Client: The target is a bacterial DUF302 domain-containing protein.

Target sequence: MNQLYVREAQGSVDVTGLRLEAAVQAHKFGVIGVIDLKGKMAEKGVAFDNECRIFEVCNPVRAKQVLTKDMRIATALPCRIAVYEEGGKVKVATLLPTETLRLFAVPELEPVAQEIETEIKAMIDEATRG

Starting antibody Fv, each chain numbered sequentially: VH: EVQLQESGPSLVKPSQTLSLTCSVTGDFFFPPSISWIRKFPGNKLEYMGYINSQGSTYYHPSLKSRISITRDTSKNQYYLQLNSVTTEDTATYYCARALLYYWGQGTSVTVSS VL: DIVLTQSPATLSVTPGDSVSLSCRASQSIGSALHWYQQKSHESPRLLIKYASTLMSGIPSRFSGSGSGTDFTLSINSVETEDFGMYFCQQPLTVLLTFGGGTKLEIK

Here is the predicted structure of the unmutated complex.
């Protein structure tokens, strides 16, 4: 529960994805990949009724900051933001960067994790508020 | 700061193809999504479509049969191609980023014999 | 399509007047409405995002209000640099649409 940040969006998954991409760029991050899970399952003959897209977002400077301290953090990168349908609503969610980095027990990175988390929350708020 | 600049011919003959370039310059790590918008005489704006950060496109339904939006990320250039133009395509053409938060300067195109 | 209707088409005022511009949506769009200014020979500039959020660098005399279908852009004490075109725009659907604009001109 306290490990996730979740917000309800005011538009389709398509529009919410565009809003999220714009917010990511406004915060000097980039979308380095998008995984369309519904589409991928359909390609393999597995029907799934709900849209689910995973946005991989990255800021190279931030990535360098955390990897310089501990390369094992690569297993938690890039940050992932999901845009998906659930219960007739569109939602945007992420695992909190502070919770994720806590797994590596590198306390000097807590301020960086908090800064990244503030940015990611703002991106999600921008994508969903409206 | 990221800047957008449209370029291309100011005059195109009917039935020809309109080709425009949006050049993206400035400090950015990843290619942005780019939209194209045009403003007709009389100040009406029309959203034409986009190419997103992954290279996927969306086109206005009325233009879908004759529009193409492409890009060359190695040159940071984005391209609009509109086929079979008529005088009704006379407009100022803009590229924009961040879901229309920031617009280029625009380039005026007249379609005339 | 989500149709945005702006009124009035033209608004003639004297500098110092306070004014309100209207945008009405054909269906509820929540707060998903942006306001743009376009002065002569310039590109559009985003003033207000999501009905009421003022963009950085925009003077505080500009404000926005409304939700659902009825939206208002307000300018407190119009200055000479404010004359030009004002457009509303909805980013709720991928077919982004604009209002027809309101021309703010000197009386």
């Amino acid at each position: 529960m306290n490990q996730l940040y979740v917000r309800e969006a005011q538009g389709s998954v398509d529009v919410t994805g565009l809003r999220l991409e714009a917010a990511v760029q406004a915060h000097k991050f980039g979308v380095i990949g998008v995984i369309d899970l519904k589409g991928k399952m359909a390609e393999k003959g597995v029907a799934f009724d709900n849209e689910c897209r995973i946005f991989e977002v990255c800021n190279p400077v931030r990535a360098k900051q955390v990897l310089t301290k501990d390369m094992r953090i690569a297993t938690a990168l890039p940050c992932r933001i999901a845009v998906y349908e659930e219960g007739g609503k569109v939602k945007v969610a992420t695992l909190l960067p502070t919770e994720t980095l806590r797994l590596f027990a590198v306390p000097e990175l807590e301020p960086v994790a908090q800064e990244i988390e503030t940015e990611i929350k703002a991106m999600i708020d921008e994508a969903t508020r409206g | 700061e990221v800047q957008l600049q449209e370029s291309g011919p100011s005059l195109v003959k009917p039935s020809q193809t309109l080709s425009l370039t949006c050049s993206v310059t400035g400090d950015f790590f990843f290619p942005p999504s780019i939209s194209w918008i045009r403003k007709f005489p009389g100040n009406k704006l029309e959203y034409m479509g986009y190419i997103n950060s992954q290279g996927s496109t969306y086109y206005h339904p009325s233009l879908k049969s004759r529009i193409s939006i492409t890009r060359d990320t190695s040159k940071n250039q984005y391209y609009l191609q509109l086929n079979s133009v008529t005088t009704e395509d006379t407009a100022t053409y803009y590229c924009a980023r961040a879901l229309l938060y920031y617009w280029g300067q625009g380039t005026s195109v007249t379609v005339s014999s | 399509d989500i149709v945005l209707t702006q009124s009035p088409a033209t608004l003639s005022v004297t500098p110092g007047d306070s004014v309100s511009l209207s945008c009405r949506a054909s269906q509820s769009i929540g707060s998903a409405l942006h306001w743009y200014q376009q002065k002569s020979h310039e590109s559009p500039r985003l003033l207000i995002k999501y009905a009421s959020t003022l963009m950085s660098g925009i003077p505080s005399r500009f404000s926005g209000s409304g939700s659902g279908t009825d939206f208002t852009l307000s300018i407190n004490s119009v200055e000479t640099e404010d004359f030009g075109m004002y457009f509303c725009q909805q980013p709720l659907t991928v077919l982004l649409t604009f209002g027809g604009g309101t021309k703010l001109e000197i009386k």

Consultant: All structures and outcomes here are computed predictions, not laboratory measurements.

Client: What does H:A98W do in the heavy chain's CDR-H3?

Consultant: It is predicted to be deleterious. Alanine only grazes the target's A22, while tryptophan lies against A22, Q25 and A26, and light-chain L:T53 gains a hydrogen bond to target R129. These gains don't explain the result, though the ring may be too bulky for this helix face. The starting design remains the parent.

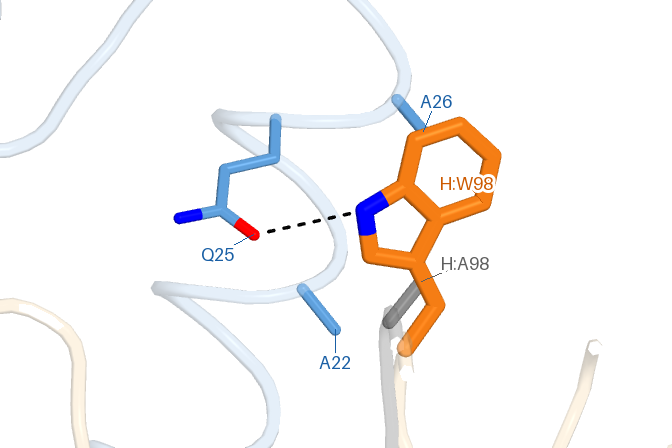
H:A98W beside target A22, Q25 and A26, with the old side chain gray, the new one orange and target residues blue. The close-ups each come from a single predicted structure, whose polar contacts are dashed; the text counts only contacts that most of the models share.

Client: And H:P32S with H:Y50L?

Consultant: The pair is predicted to be neutral and is not kept. H:S32, like the proline, hardly reaches target Q25, and H:L50 covers L18 as the tyrosine does. New packing by H:A98 on A22 and L:V94 on L18 may offset the loss of H:P31's backbone hydrogen bond to Q25.

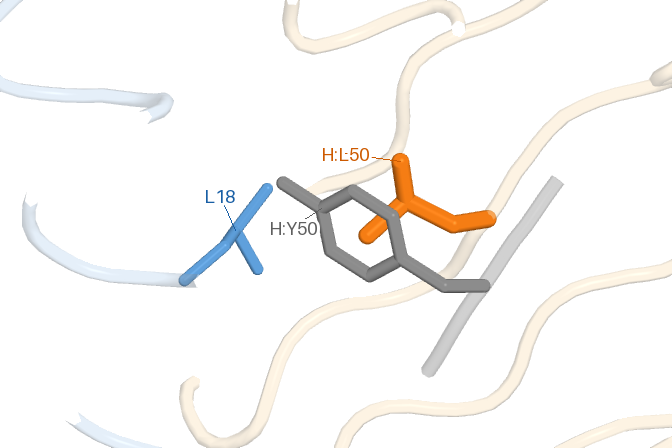
H:Y50L beside target L18.

Client: What about H:Q54E in CDR-H2?

Consultant: It is predicted to destabilize the complex severely. Glutamine hydrogen-bonds to the backbone of target V31 and rests on G33 and V34. With glutamate, the antibody cannot be placed reliably. Losing the amide donor and bringing a charge against this nonpolar strand are plausible causes.

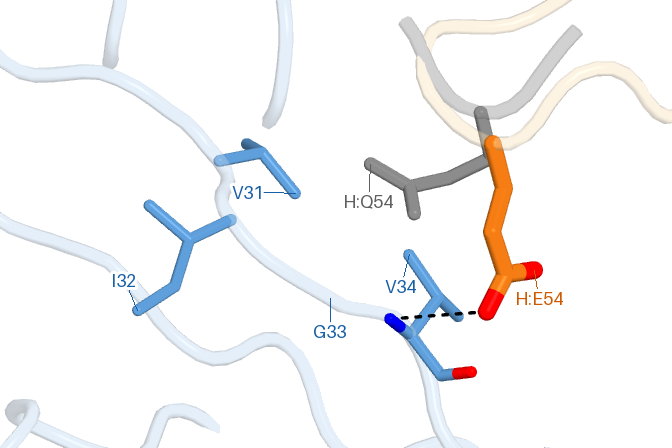
H:Q54E with target V31, I32, G33 and V34.

Client: How does H:P31W fare in CDR-H1?

Consultant: By the score it is far inferior. The parent's proline makes a backbone hydrogen bond to target Q25, but the tryptophan design has no trustworthy binding arrangement. The loop may need proline's rigidity, or lack room for a large ring.

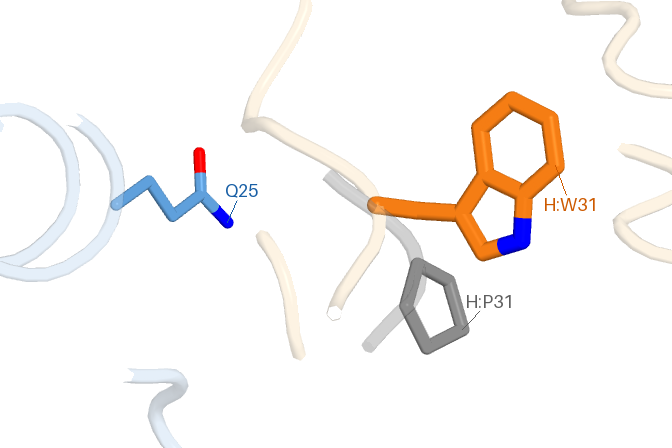
H:P31W beside target Q25.

Client: What happens with L:A32N in CDR-L1?

Consultant: The prediction is neutral, so the parent stays. Alanine makes no consistent contact, and asparagine reaches target R19 with a hydrogen bond. That bond may merely replace one to water.

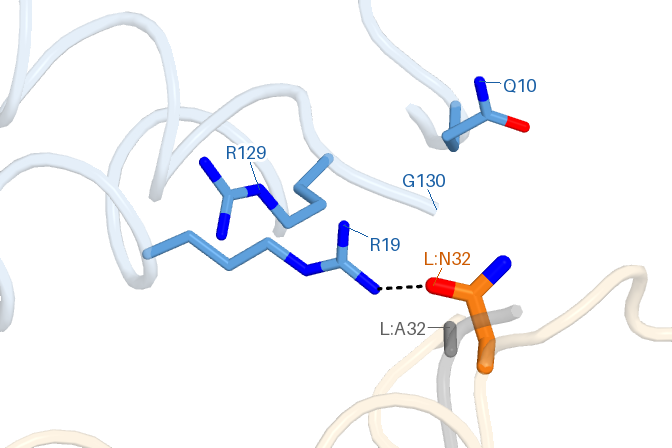
L:A32N with target Q10, R19, R129 and G130.

Client: And L:A32F?

Consultant: This is predicted to stabilize the complex and becomes the parent. The ring bridges target Q10, R19 and R129, which alanine leaves alone, probably burying the flat faces and nonpolar stems of the arginines. Elsewhere, target E126 gains a hydrogen bond from H:Y101 and a salt bridge from L:K49, and H:A98 settles on A22. H:P31 loses its bond to Q25.

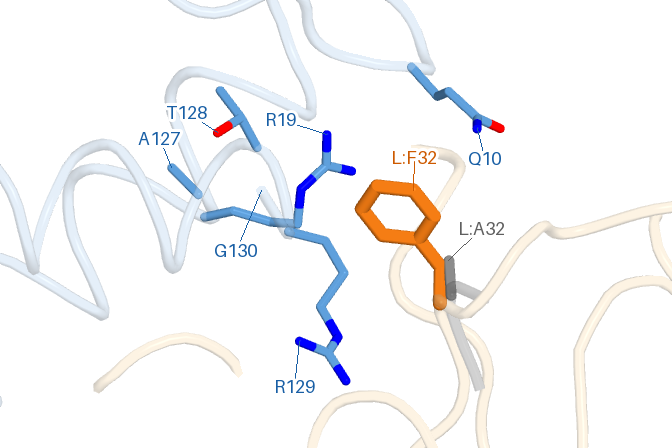
L:A32F with target Q10, R19 and A127 through G130.

Client: What does H:S53G do in CDR-H2?

Consultant: It is predicted to be neutral and is set aside. Serine hydrogen-bonds to target E21, whereas glycine has no lasting contact, so that bond seems to contribute little.

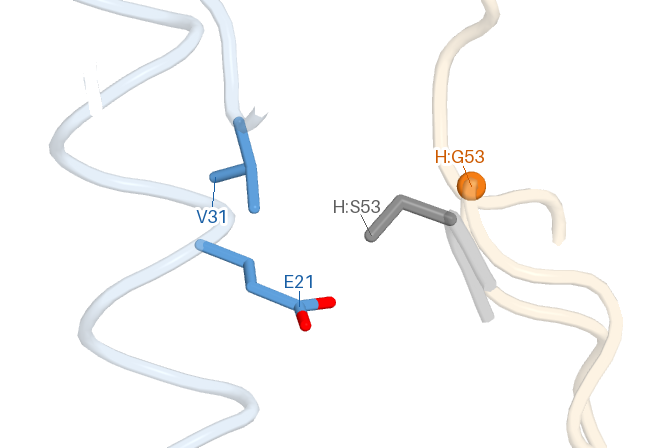
H:S53G with target E21 and V31.

Client: How about H:Y50E with H:L99H?

Consultant: Together they are inferior by the score. H:E50 still meets target L18, but puts a charge where an aromatic ring covered a hydrophobic side chain. H:H99 keeps leucine's contact with L18 and loses the one with R19, while H:Y101 gains packing on E126. More polar surroundings for L18 could be the problem, and either change may be responsible.

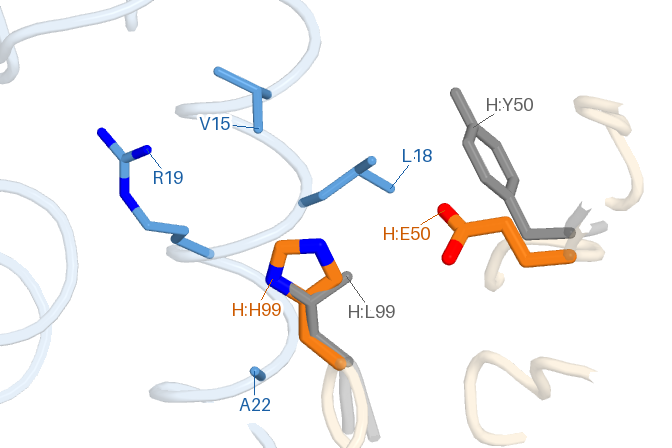
H:L99H and H:Y50E with target V15, L18, R19 and A22.

Client: What comes of H:R97H with L:P91L, in the two CDR3 loops?

Consultant: The combination is predicted to be beneficial, and both changes enter the parent. H:H97 only brushes target Q25, as the arginine does. L:L91 keeps proline's backbone hydrogen bond to R19 and adds packing against it, although L:Y50 loses a bond to the backbone of E126. Enclosing R19 more fully is a plausible reason, but neither change is tested alone.

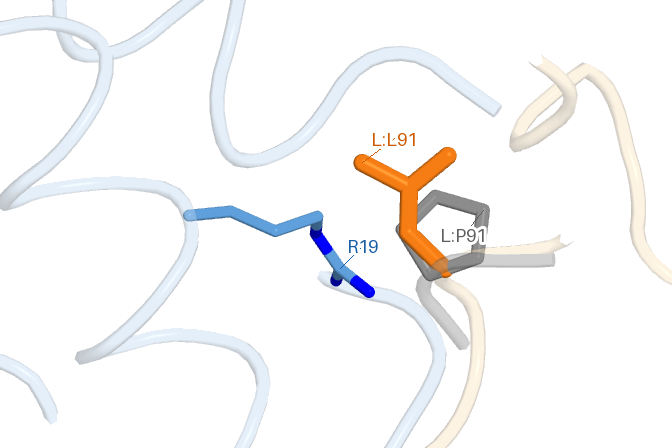
L:P91L beside target R19.

Client: What does H:S53G do in this parent?

Consultant: Again it is predicted to be neutral, and serine stays. Here serine bonds to target E21 through both backbone and side chain, while glycine scarcely reaches it. Even both bonds appear dispensable.

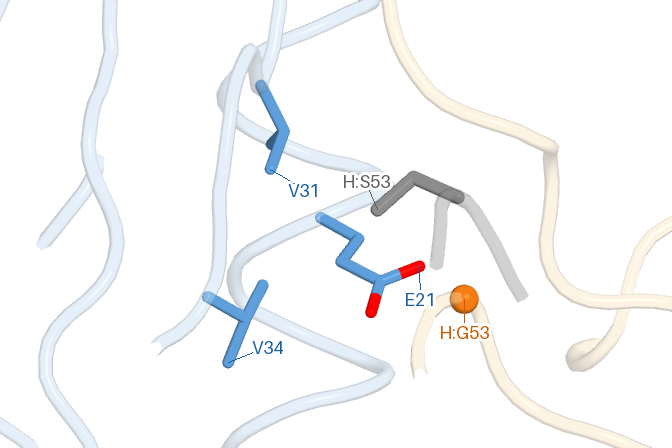
H:S53G with target E21, V31 and V34.

Client: And H:S53M?

Consultant: This design is superior by the score and takes over as parent. Methionine trades the hydrogen bonds to target E21 for packing on E21, V31 and V34. Its neighbors adjust: H:F29 gains G30 and I32, H:F30 moves from G30 and P60 toward G33, and H:Q54 leaves G33. Since glycine matches serine, the benefit probably comes from a flexible nonpolar side chain filling the space between helix and strand.

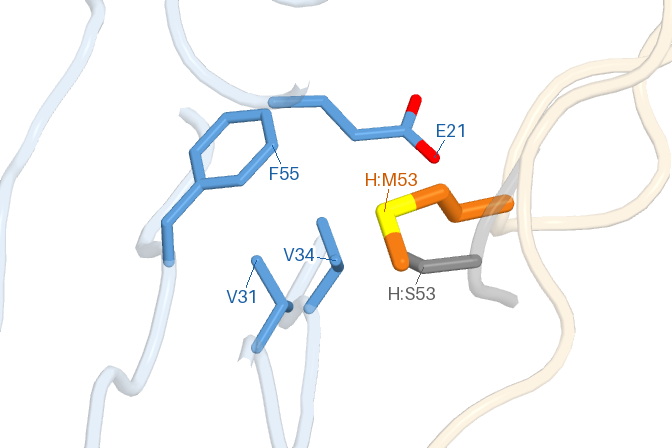
H:S53M with target E21, V31, V34 and F55.

Client: What about L:F32Y with L:V94I?

Consultant: The pair is predicted to be deleterious. Tyrosine retains phenylalanine's packing on target Q10, R19 and R129, swaps T128 for G130, and hydrogen-bonds to the backbone of T128 and R129. L:I94 covers D14 and V15 just as valine does. The contacts give no clear cause, and neither change can be singled out.

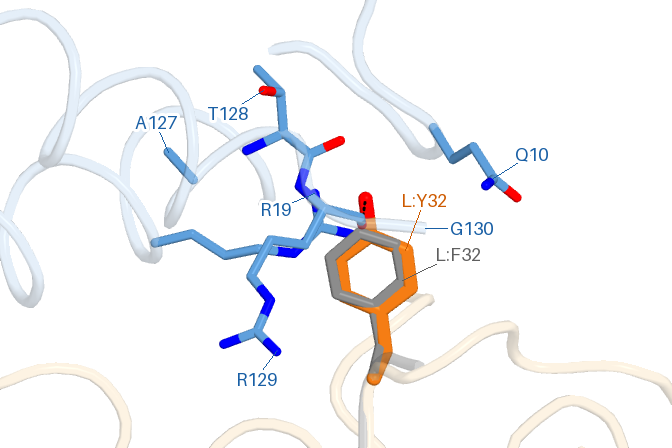
L:F32Y with target Q10, R19 and A127 through G130.

Client: How do H:F29Q and L:Y50F fare together?

Consultant: They are predicted to destabilize the complex. H:F29 spans target G30, I32 and P60, but glutamine holds only I32. In CDR-L2, L:Y50 lies against R19, E126 and G130, while phenylalanine keeps only E126. H:Y101 also loses its hydrogen bond to E126. Thinner coverage at either site could account for the result.

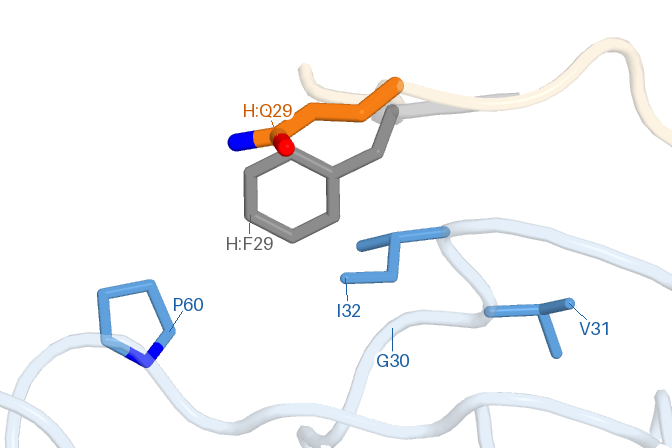
H:F29Q with target G30, V31, I32 and P60.

Client: And H:S33D with L:L91E?

Consultant: That design is inferior by the score. H:S33 hydrogen-bonds to target E21 through backbone and side chain, whereas aspartate rests on L18 with its negative charge close to E21. L:E91 keeps the backbone bond to R19 and replaces leucine's packing with a salt bridge.

The antibody also shifts. H:F29 leaves G30, I32 and P60 for K28, and both it and H:D27 form backbone hydrogen bonds to Q25. Repulsion from E21 is a likely contributor, though the two changes cannot be separated.

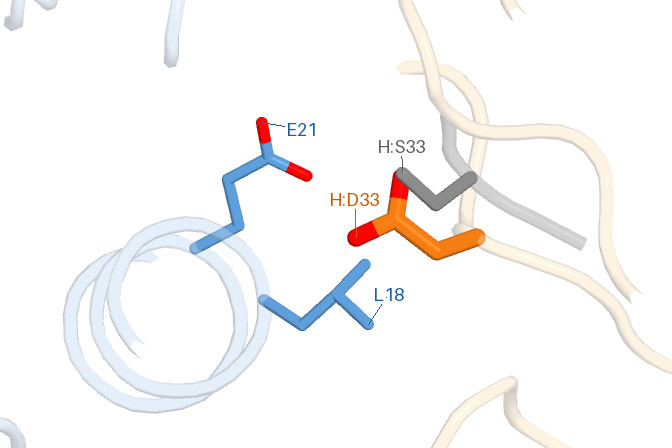
H:S33D with target L18 and E21.

Client: What does H:A98G do?

Consultant: It is predicted to be neutral and is not adopted. Alanine sits against target A22 in this parent, and glycine all but loses that contact. The methyl group seems to matter little, so this position appears to tolerate shrinking better than enlargement to tryptophan.

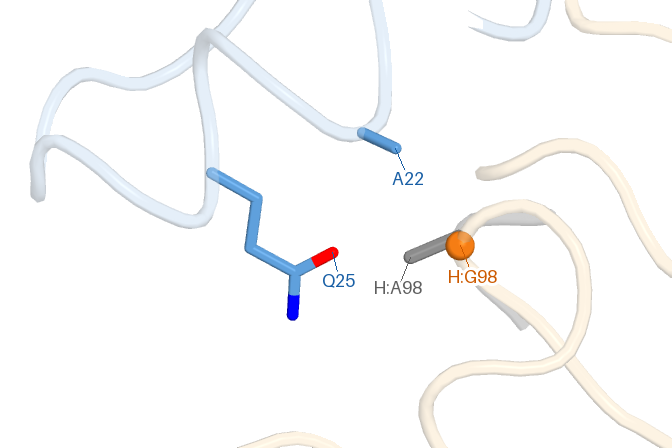
H:A98G with target A22 and Q25.

Client: Which design is best overall?

Consultant: The one carrying L:A32F, H:R97H, L:P91L and H:S53M. By the score it is far superior to the start, and its interface is predicted with confidence, although real binding remains unknown.

Final sequence: VH: EVQLQESGPSLVKPSQTLSLTCSVTGDFFFPPSISWIRKFPGNKLEYMGYINMQGSTYYHPSLKSRISITRDTSKNQYYLQLNSVTTEDTATYYCAHALLYYWGQGTSVTVSS VL: DIVLTQSPATLSVTPGDSVSLSCRASQSIGSFLHWYQQKSHESPRLLIKYASTLMSGIPSRFSGSGSGTDFTLSINSVETEDFGMYFCQQLLTVLLTFGGGTKLEIK

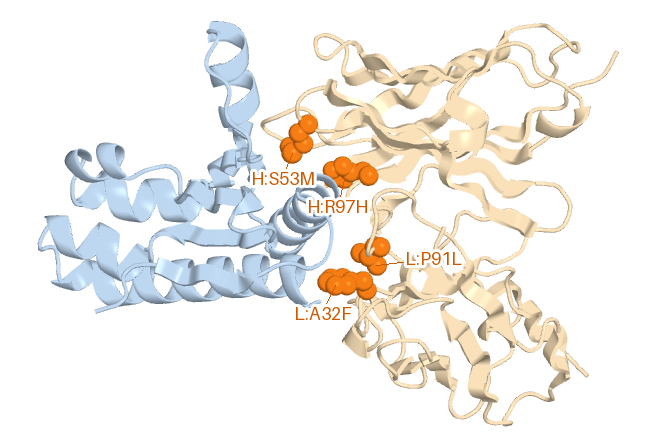
The whole final complex, with the target pale blue, the binder pale orange and side chains that differ from the start as orange spheres.

Client: What does this target want from a binder?

Consultant: The predictions favor nonpolar packing around the target's L18–A22 helix face and on the patches to either side. At the center, H:Y50 and H:L99 cover L18, while L:F32, L:L91, L:Y50 and H:L99 enclose R19. Phenylalanine at L:32 does more than a small polar residue, and leucine at L:91 is favored as part of a pair.

On the target's G30–V34 strand, the predictions favor methionine at H:53 and uncharged glutamine at H:54. They also support keeping the H:F29 and H:F30 rings there, and proline at H:31 to follow them. The main polar contacts retained are H:S33 with target E21, and H:Y101 and L:K49 with target E126. H:98 is best left small.

They disfavor glutamate at H:54 and tryptophan at H:31 most strongly, and tryptophan at H:98 as well. With less certainty, because the changes come in pairs, they argue against acidic residues beside target E21 or L18 and against making H:29 or H:99 polar. An added hydrogen bond or salt bridge is not in itself a sign of tighter predicted binding.